# Fitting a minibinder to a carboxymuconolactone decarboxylase-like protein

An arginine projects from a helix of the target, offering a long stem to pack against and a positive tip to pair with. The target is a carboxymuconolactone decarboxylase-like domain-containing protein from Gammaproteobacteria.

Target sequence: MNYFKRIAYTFIFIFAYNMAYAGTPPKIGDPLKWPAQCDHVRFSHEDLRLDRFPDLNPQIANAAQKDAIKKISSGPRGCIFGPFSVLLRSPELLNRVQMLGEHVRFTSGLPKPIREFAILVVGREAQSPYEWYIHEPIALRSGITRKTVDALAAQRKPISMTPDEAIVYQFVTELHNTHMVQETTYNAIKKRFGQSGAVELTALDGYFMLLGLELNMARTPIPEDVKLPFNYPWKS

Starting 75-residue minibinder: MEEEVKDFLREIKKSGRKITAKDFVDFMEEKGEKNSIASGFHLMYKLDRNIDEEEESEELKAFLDFLNDFFSKLI

A model of the two together, with the target as the first chain:
Amino acid sequence: MNYFKRIAYTFIFIFAYNMAYAGTPPKIGDPLKWPAQCDHVRFSHEDLRLDRFPDLNPQIANAAQKDAIKKISSGPRGCIFGPFSVLLRSPELLNRVQMLGEHVRFTSGLPKPIREFAILVVGREAQSPYEWYIHEPIALRSGITRKTVDALAAQRKPISMTPDEAIVYQFVTELHNTHMVQETTYNAIKKRFGQSGAVELTALDGYFMLLGLELNMARTPIPEDVKLPFNYPWKS
Amino acid sequence: MEEEVKDFLREIKKSGRKITAKDFVDFMEEKGEKNSIASGFHLMYKLDRNIDEEEESEELKAFLDFLNDFFSKLI
């Protein structure tokens, strides 16, 4: 790993830490302290038997798991959360998946509203309650309208998409429905976001599908008072 | 909207200052929350879903913008 990448990771972690603690001293449950603070960032089931992958006790984590926790916690996430708790059962996989995610989520050239829009399309396709619950409020605050979010939840084409949303919607839904991208759809993405943007958008789609399947397999919980606008495969 | 959230927003308004990470952490601890990240994200989720039922005040808008910025960088 070159010296530049080490410095970049250090700066990203320092910025996330400083934003969380601007003007405050550390307290009980400091969420950025490794790893004891992060053990409690997970929601719980009313029925614990439904949660196939409860939080691991860091005290009994093996050396590879401890190293993987340290790696993800030193990055921009600051913590192990959600699908990465599941992936911790395969620490080598966690290391590779979280680094891919770091790029497609945080250092991609795609605009944040477009990334969040695509994430909702993928999360609905995967029928992932966790991905939808997490990303719906983020998408709304990124400027995606409630009418658009509601249409995506119903797997209907939104009526009032921005031009960027429209070409991304077509691109991602063609990949899901036909496993290819038509020439006109590809050319629209290439013109707007370049070939790098086409690759980045495809990787984002695949990354969130991977995470959605992991979360569904694990039955990763969301709060009990959440009413999602769609059914999901393992609800009780 | 929860009464504790309304009280928090009124105190921030009286102070005339910007919401800080310390203010948020102290608020969540006062509510008795064991995990301020997960509980705070869920608070943001609930507030965003119920915003059509209440007029979005300047204080509420600022709080939601803070939460979104805070959680978007951590998740």

All structures and outcomes here are computed predictions, not measurements.

That arginine, Arg141, initially forms salt bridges with binder Asp48, Glu56 and Asp65. Nearby, the binder's third helix covers target Tyr133, Ile134, Pro137 and Ile138. Each round makes a replacement in the template, the best design so far.

## N68D

Q: What does N68D do to the interaction with the target?

A: It is predicted to loosen it. In the binder's fourth helix, asparagine and aspartate both rest against target Arg141. The added charge earns no salt bridge, and the contacts leave the loss unexplained.

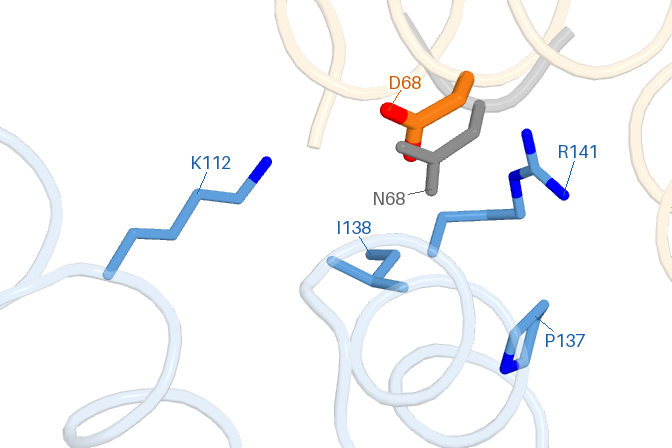
N68D (old side chain gray, new orange) with target Lys112, Ile138 and Arg141 in blue. Dashes in these pictures mark polar contacts in a single prediction; a bond that most other predictions lack is treated as absent in the text.

## D48W

Q: Does D48W make the association less stable?

A: Yes, far less stable in the prediction. Binder Asp48, in the third helix, pairs with target Arg141, whereas the tryptophan variant cannot be placed reliably. Lost charge and added bulk may both contribute.

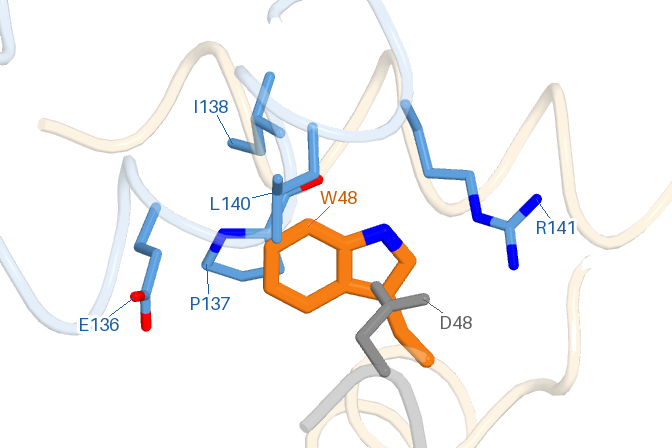
D48W, laid onto the earlier pose, with target Pro137, Leu140 and Arg141.

## I37N

Q: Which bin fits I37N: stronger binder, weaker binder or no change?

A: Predicted weaker binder. Binder Ile37 has no persistent target contact, yet asparagine leaves the docking uncertain. Perhaps it supports the third helix less well.

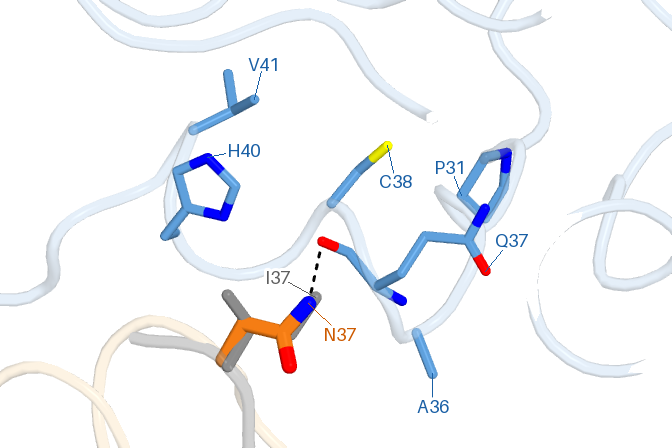
I37N with target Cys38, His40 and Val41.

## D69Y

Q: Is D69Y worth synthesizing for tighter binding?

A: No, it is expected to bind worse. The binder shifts, but neither side chain at this fourth-helix position steadily engages the target, so the cause is unclear.

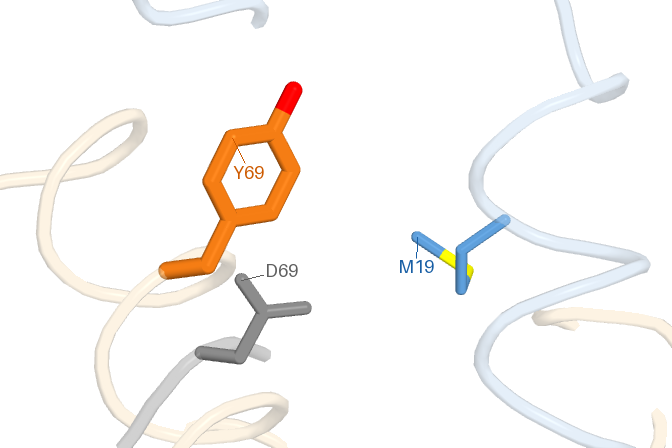
D69Y with target Met19.

## D48E

Q: What consequence does D48E have for binding?

A: Predicted binding becomes stronger, and D48E enters the template. Glutamate keeps the salt bridge to target Arg141, adds packing against Pro137, Leu140 and Arg141, and gains a backbone hydrogen bond with target Arg146. Its extra methylene probably lets the same charge settle more snugly.

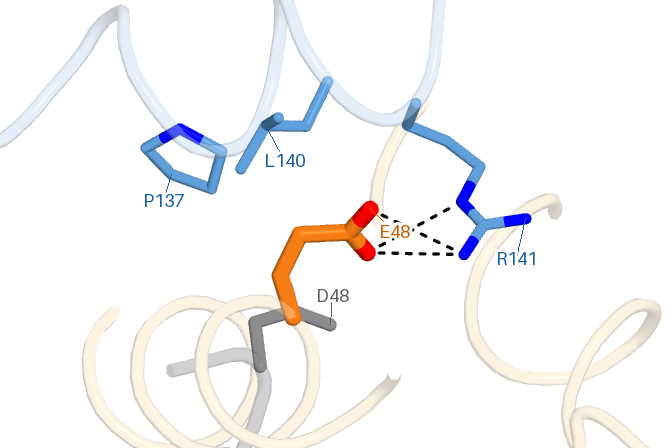
D48E with target Pro137, Leu140 and Arg141.

## I75R

Q: What does I75R do to the interaction?

A: It loosens the modelled interaction. The binder's terminal Ile75 nestles against target Phe81, Ile134 and His135. Arginine keeps Ile134 and a backbone hydrogen bond with target Arg105 but loses both rings, suggesting that its charge suits this largely nonpolar patch poorly.

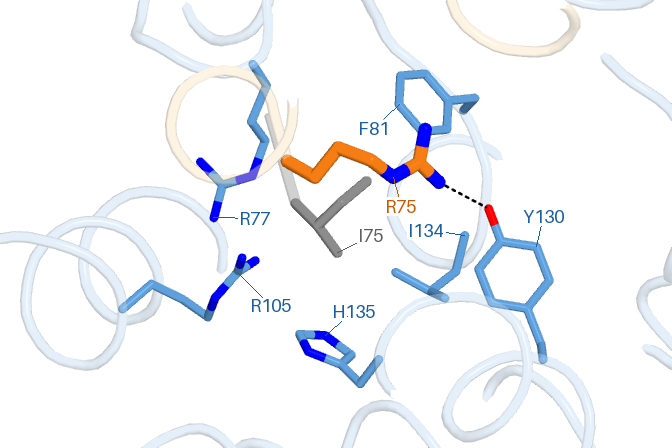
I75R with target Phe81, Arg105, Ile134 and His135.

## L74F

Q: Does L74F make the association less stable?

A: No, predicted stability is about the same, and the template keeps leucine. This fourth-helix position trades target Arg77 for Cys79, which binder Ile37 stops touching. The backbone hydrogen bond of binder Ile75 moves from target Arg105 to Arg77. These exchanges may cancel out.

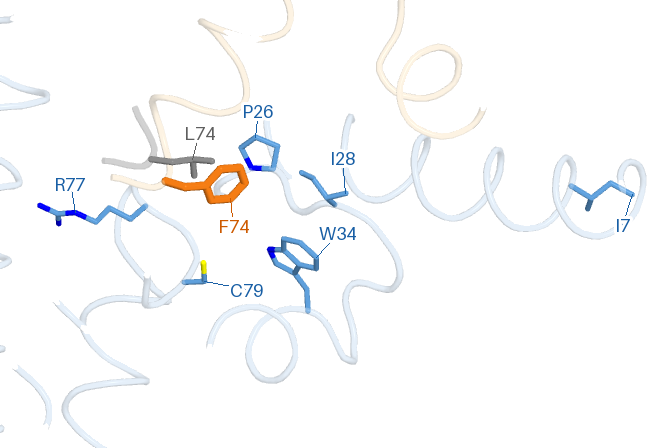
L74F with target Trp34, Arg77 and Cys79.

## D7A

Q: Where does D7A belong: stronger binder, weaker binder or no change?

A: No notable change is predicted, so it is not kept. Neither aspartate nor alanine holds a target contact from this spot in the first helix.

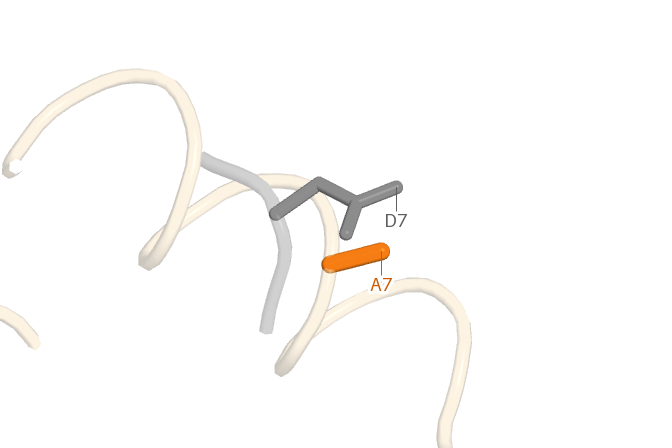
D7A, with no target residue near enough to draw.

## N35S

Q: Is N35S worth making if the goal is tighter binding?

A: No, its computed binding is worse. Neither loop residue steadily meets the target. The binder moves and its Phe70 reaches target Trp34, which does not explain the decline.

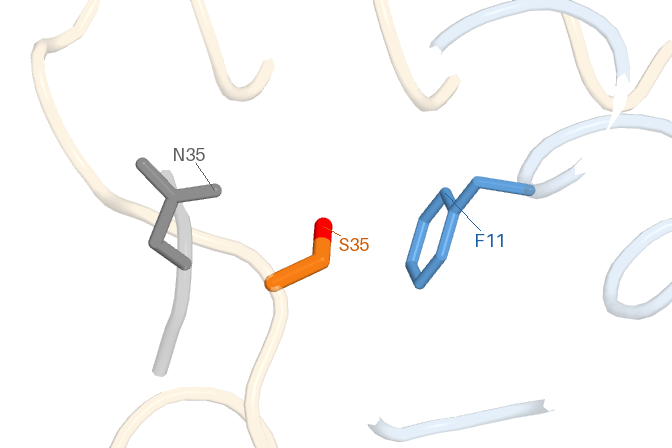
N35S, with the old binder laid onto the new pose, near target Phe11.

## Y45I

Q: What consequence does Y45I have for binding?

A: Predicted binding becomes much weaker. Binder Tyr45, in the third helix, spans target Tyr133, Pro137 and Val226; with isoleucine, no dependable arrangement emerges. A short, branched side chain probably cannot stand in for the broad ring.

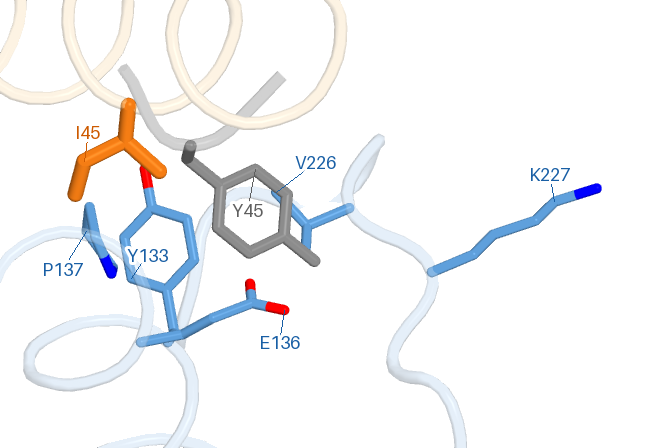
Y45I with target Tyr133, Pro137 and Val226.

## F70L

Q: What does F70L do to the interaction?

A: It is predicted to loosen it. Binder Phe70, in the fourth helix, only grazes target Ile7, and leucine has no lasting contact. Binder Lys46 gains a salt bridge to target Asp225, but binder Ile37 and Glu48 lose target Cys79 and Leu140, respectively. The effect may therefore be indirect.

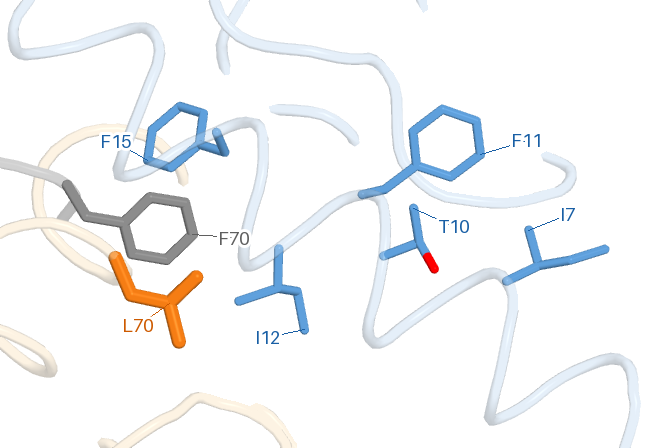
F70L with target Ile7, Phe11 and Phe15.

## I75Y

Q: Does I75Y destabilize the association?

A: No, computed stability is about the same, and isoleucine stays. Tyrosine leaves target Phe81, retains Arg105, Ile134 and His135, and reaches Pro83, Tyr130, Glu131 and Phe208. A wider footprint need not improve a design.

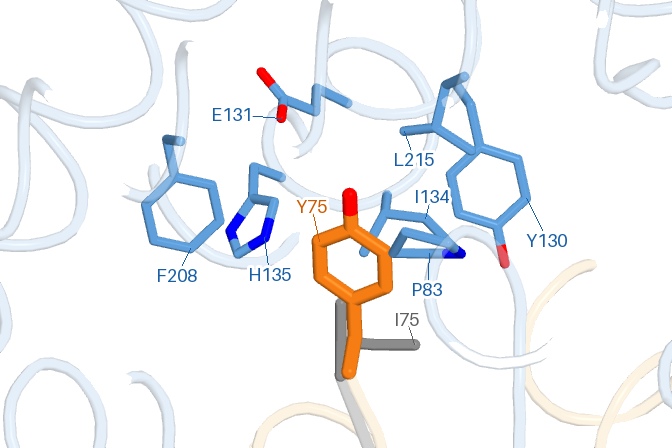
I75Y with target Pro83, Tyr130, Ile134 and Phe208.

## E48L

Q: Which bin fits E48L: stronger binder, weaker binder or no change?

A: Weaker binder, by prediction. Leucine still lies against target Pro137 and Arg141 but gives up Leu140 and the salt bridge. Binder Lys61 gains a backbone hydrogen bond with Arg141, apparently too little to replace glutamate's charge and reach.

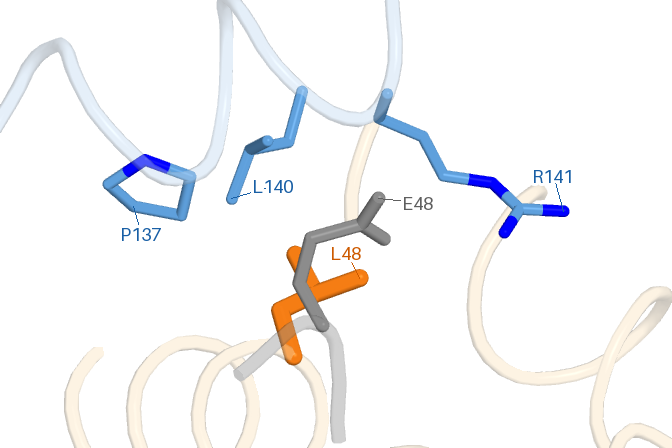
E48L with target Pro137, Leu140 and Arg141.

## N35I

Q: Is N35I worth synthesizing for tighter binding?

A: No, it is expected to bind far worse. The position still lacks a steady target partner, and new contacts from binder His42 and Tyr45 to target Asp225 and Lys227 offer no explanation. Since serine also fares worse, asparagine may help shape the binder's loop.

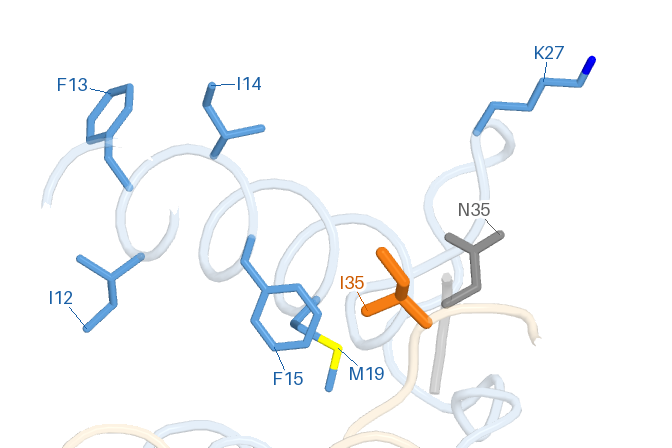
N35I with target Ile12, Phe15 and Met19.

## M44F

Q: What does M44F mean for binding?

A: Modelled binding becomes stronger, and M44F joins the template. Binder Met44, in the third helix, touches target Pro137; phenylalanine covers Ile138 as well. Binder Asn68 also reaches Ile138, although binder Ile37 leaves target Cys79. The rigid ring plausibly fits this nonpolar surface better.

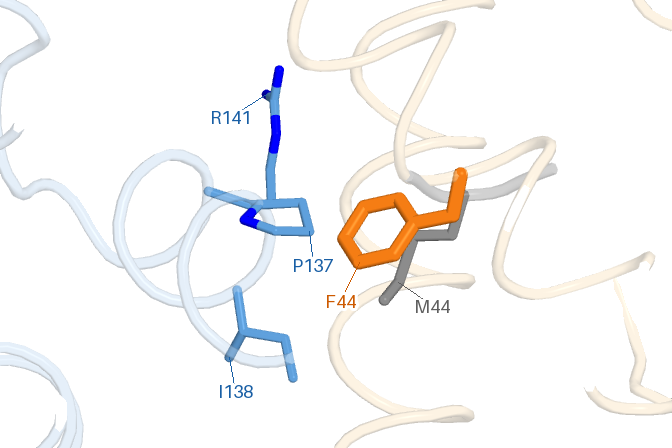
M44F with target Pro137, Ile138 and Arg141.

## F41W

Q: What does F41W do to the interaction?

A: It loosens the predicted interaction. This third-helix position keeps target Tyr133 and Ile134 but swaps Pro137 for Ile138, which binder Asn68 then loses. The larger ring may crowd its neighbours.

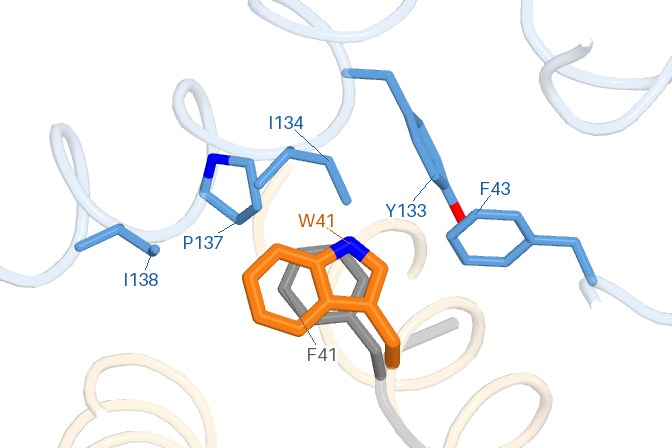
F41W with target Tyr133, Ile134, Pro137 and Ile138.

## Y45L

Q: Does Y45L make the association less stable?

A: Yes, predicted stability falls sharply. Leucine touches target Tyr133, Pro137 and Val226 just as tyrosine does, but the binder shifts. Despite gains elsewhere, its His42 and Asn68 lose packing with target Tyr133 and Ile138. Together with Y45I, this suggests that tyrosine's ring helps seat the helix.

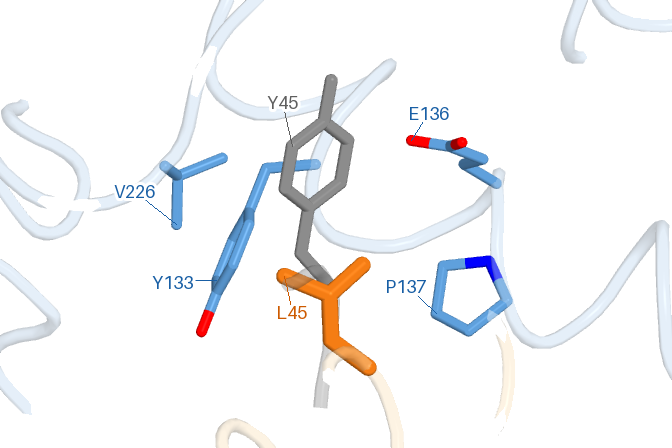
Y45L with target Tyr133, Pro137 and Val226.

## I75Y alongside M44F+D48E

Q: On this template, does I75Y give a stronger binder, a weaker binder or no change?

A: Essentially no predicted change, so isoleucine remains. Tyrosine preserves the contacts with target Phe81, Arg105 and Ile134 and adds Tyr130, while binder Phe41 reaches target Phe43. Again, extra contacts bring no clear benefit.

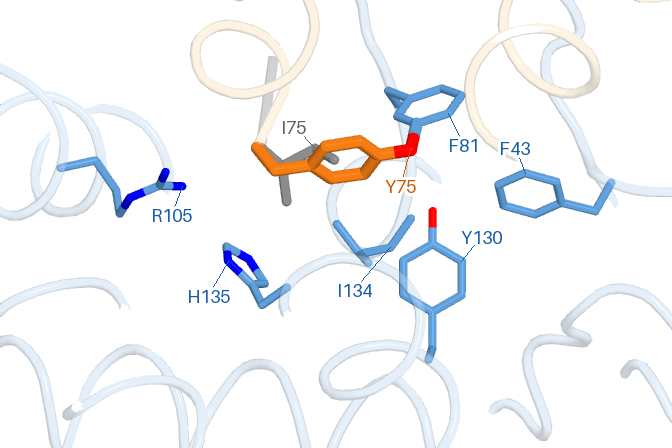
I75Y with target Phe81, Arg105, Tyr130 and Ile134.

## M44F+D48E and what the target wants

The best design carries M44F+D48E. It is predicted to bind far better than the start, with a confidently modelled interface.

Final sequence: MEEEVKDFLREIKKSGRKITAKDFVDFMEEKGEKNSIASGFHLFYKLERNIDEEEESEELKAFLDFLNDFFSKLI

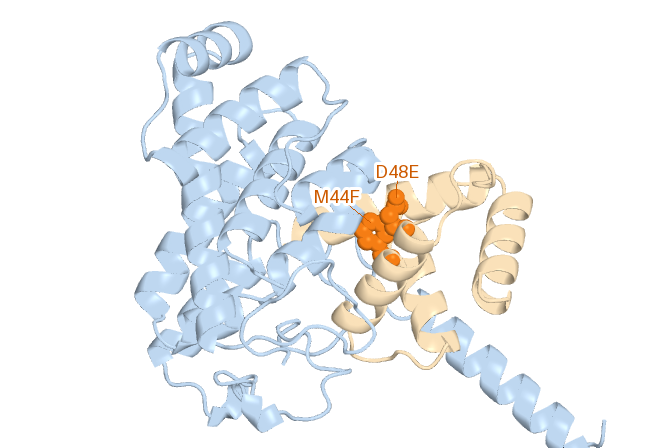
The final complex, with the target pale blue, the binder pale orange and the M44F+D48E side chains as orange spheres.

The predictions favor an aromatic helix face over target Tyr133, Ile134, Pro137 and Ile138, supplied by binder Phe41, Phe44 and Tyr45. Shape appears to matter: they disfavor tryptophan at 41 and, strongly, leucine or isoleucine at 45.

At target Arg141, they favor an acid long enough to pack as well as pair: binder Glu48, accompanied by Glu56 and Asp65. The model also links binder His42 to target Tyr133 and Asp225, and binder Arg49 to target Glu136, though neither position is tested. At the binder's end, isoleucine and tyrosine both suit the patch around target Ile134, while arginine fares worse.

The predictions also argue against leucine or tryptophan at binder position 48 and aspartate at 68. They favor keeping binder Asn35, Ile37, Asp69 and Phe70, a reminder that a residue showing little target contact is not necessarily free to change.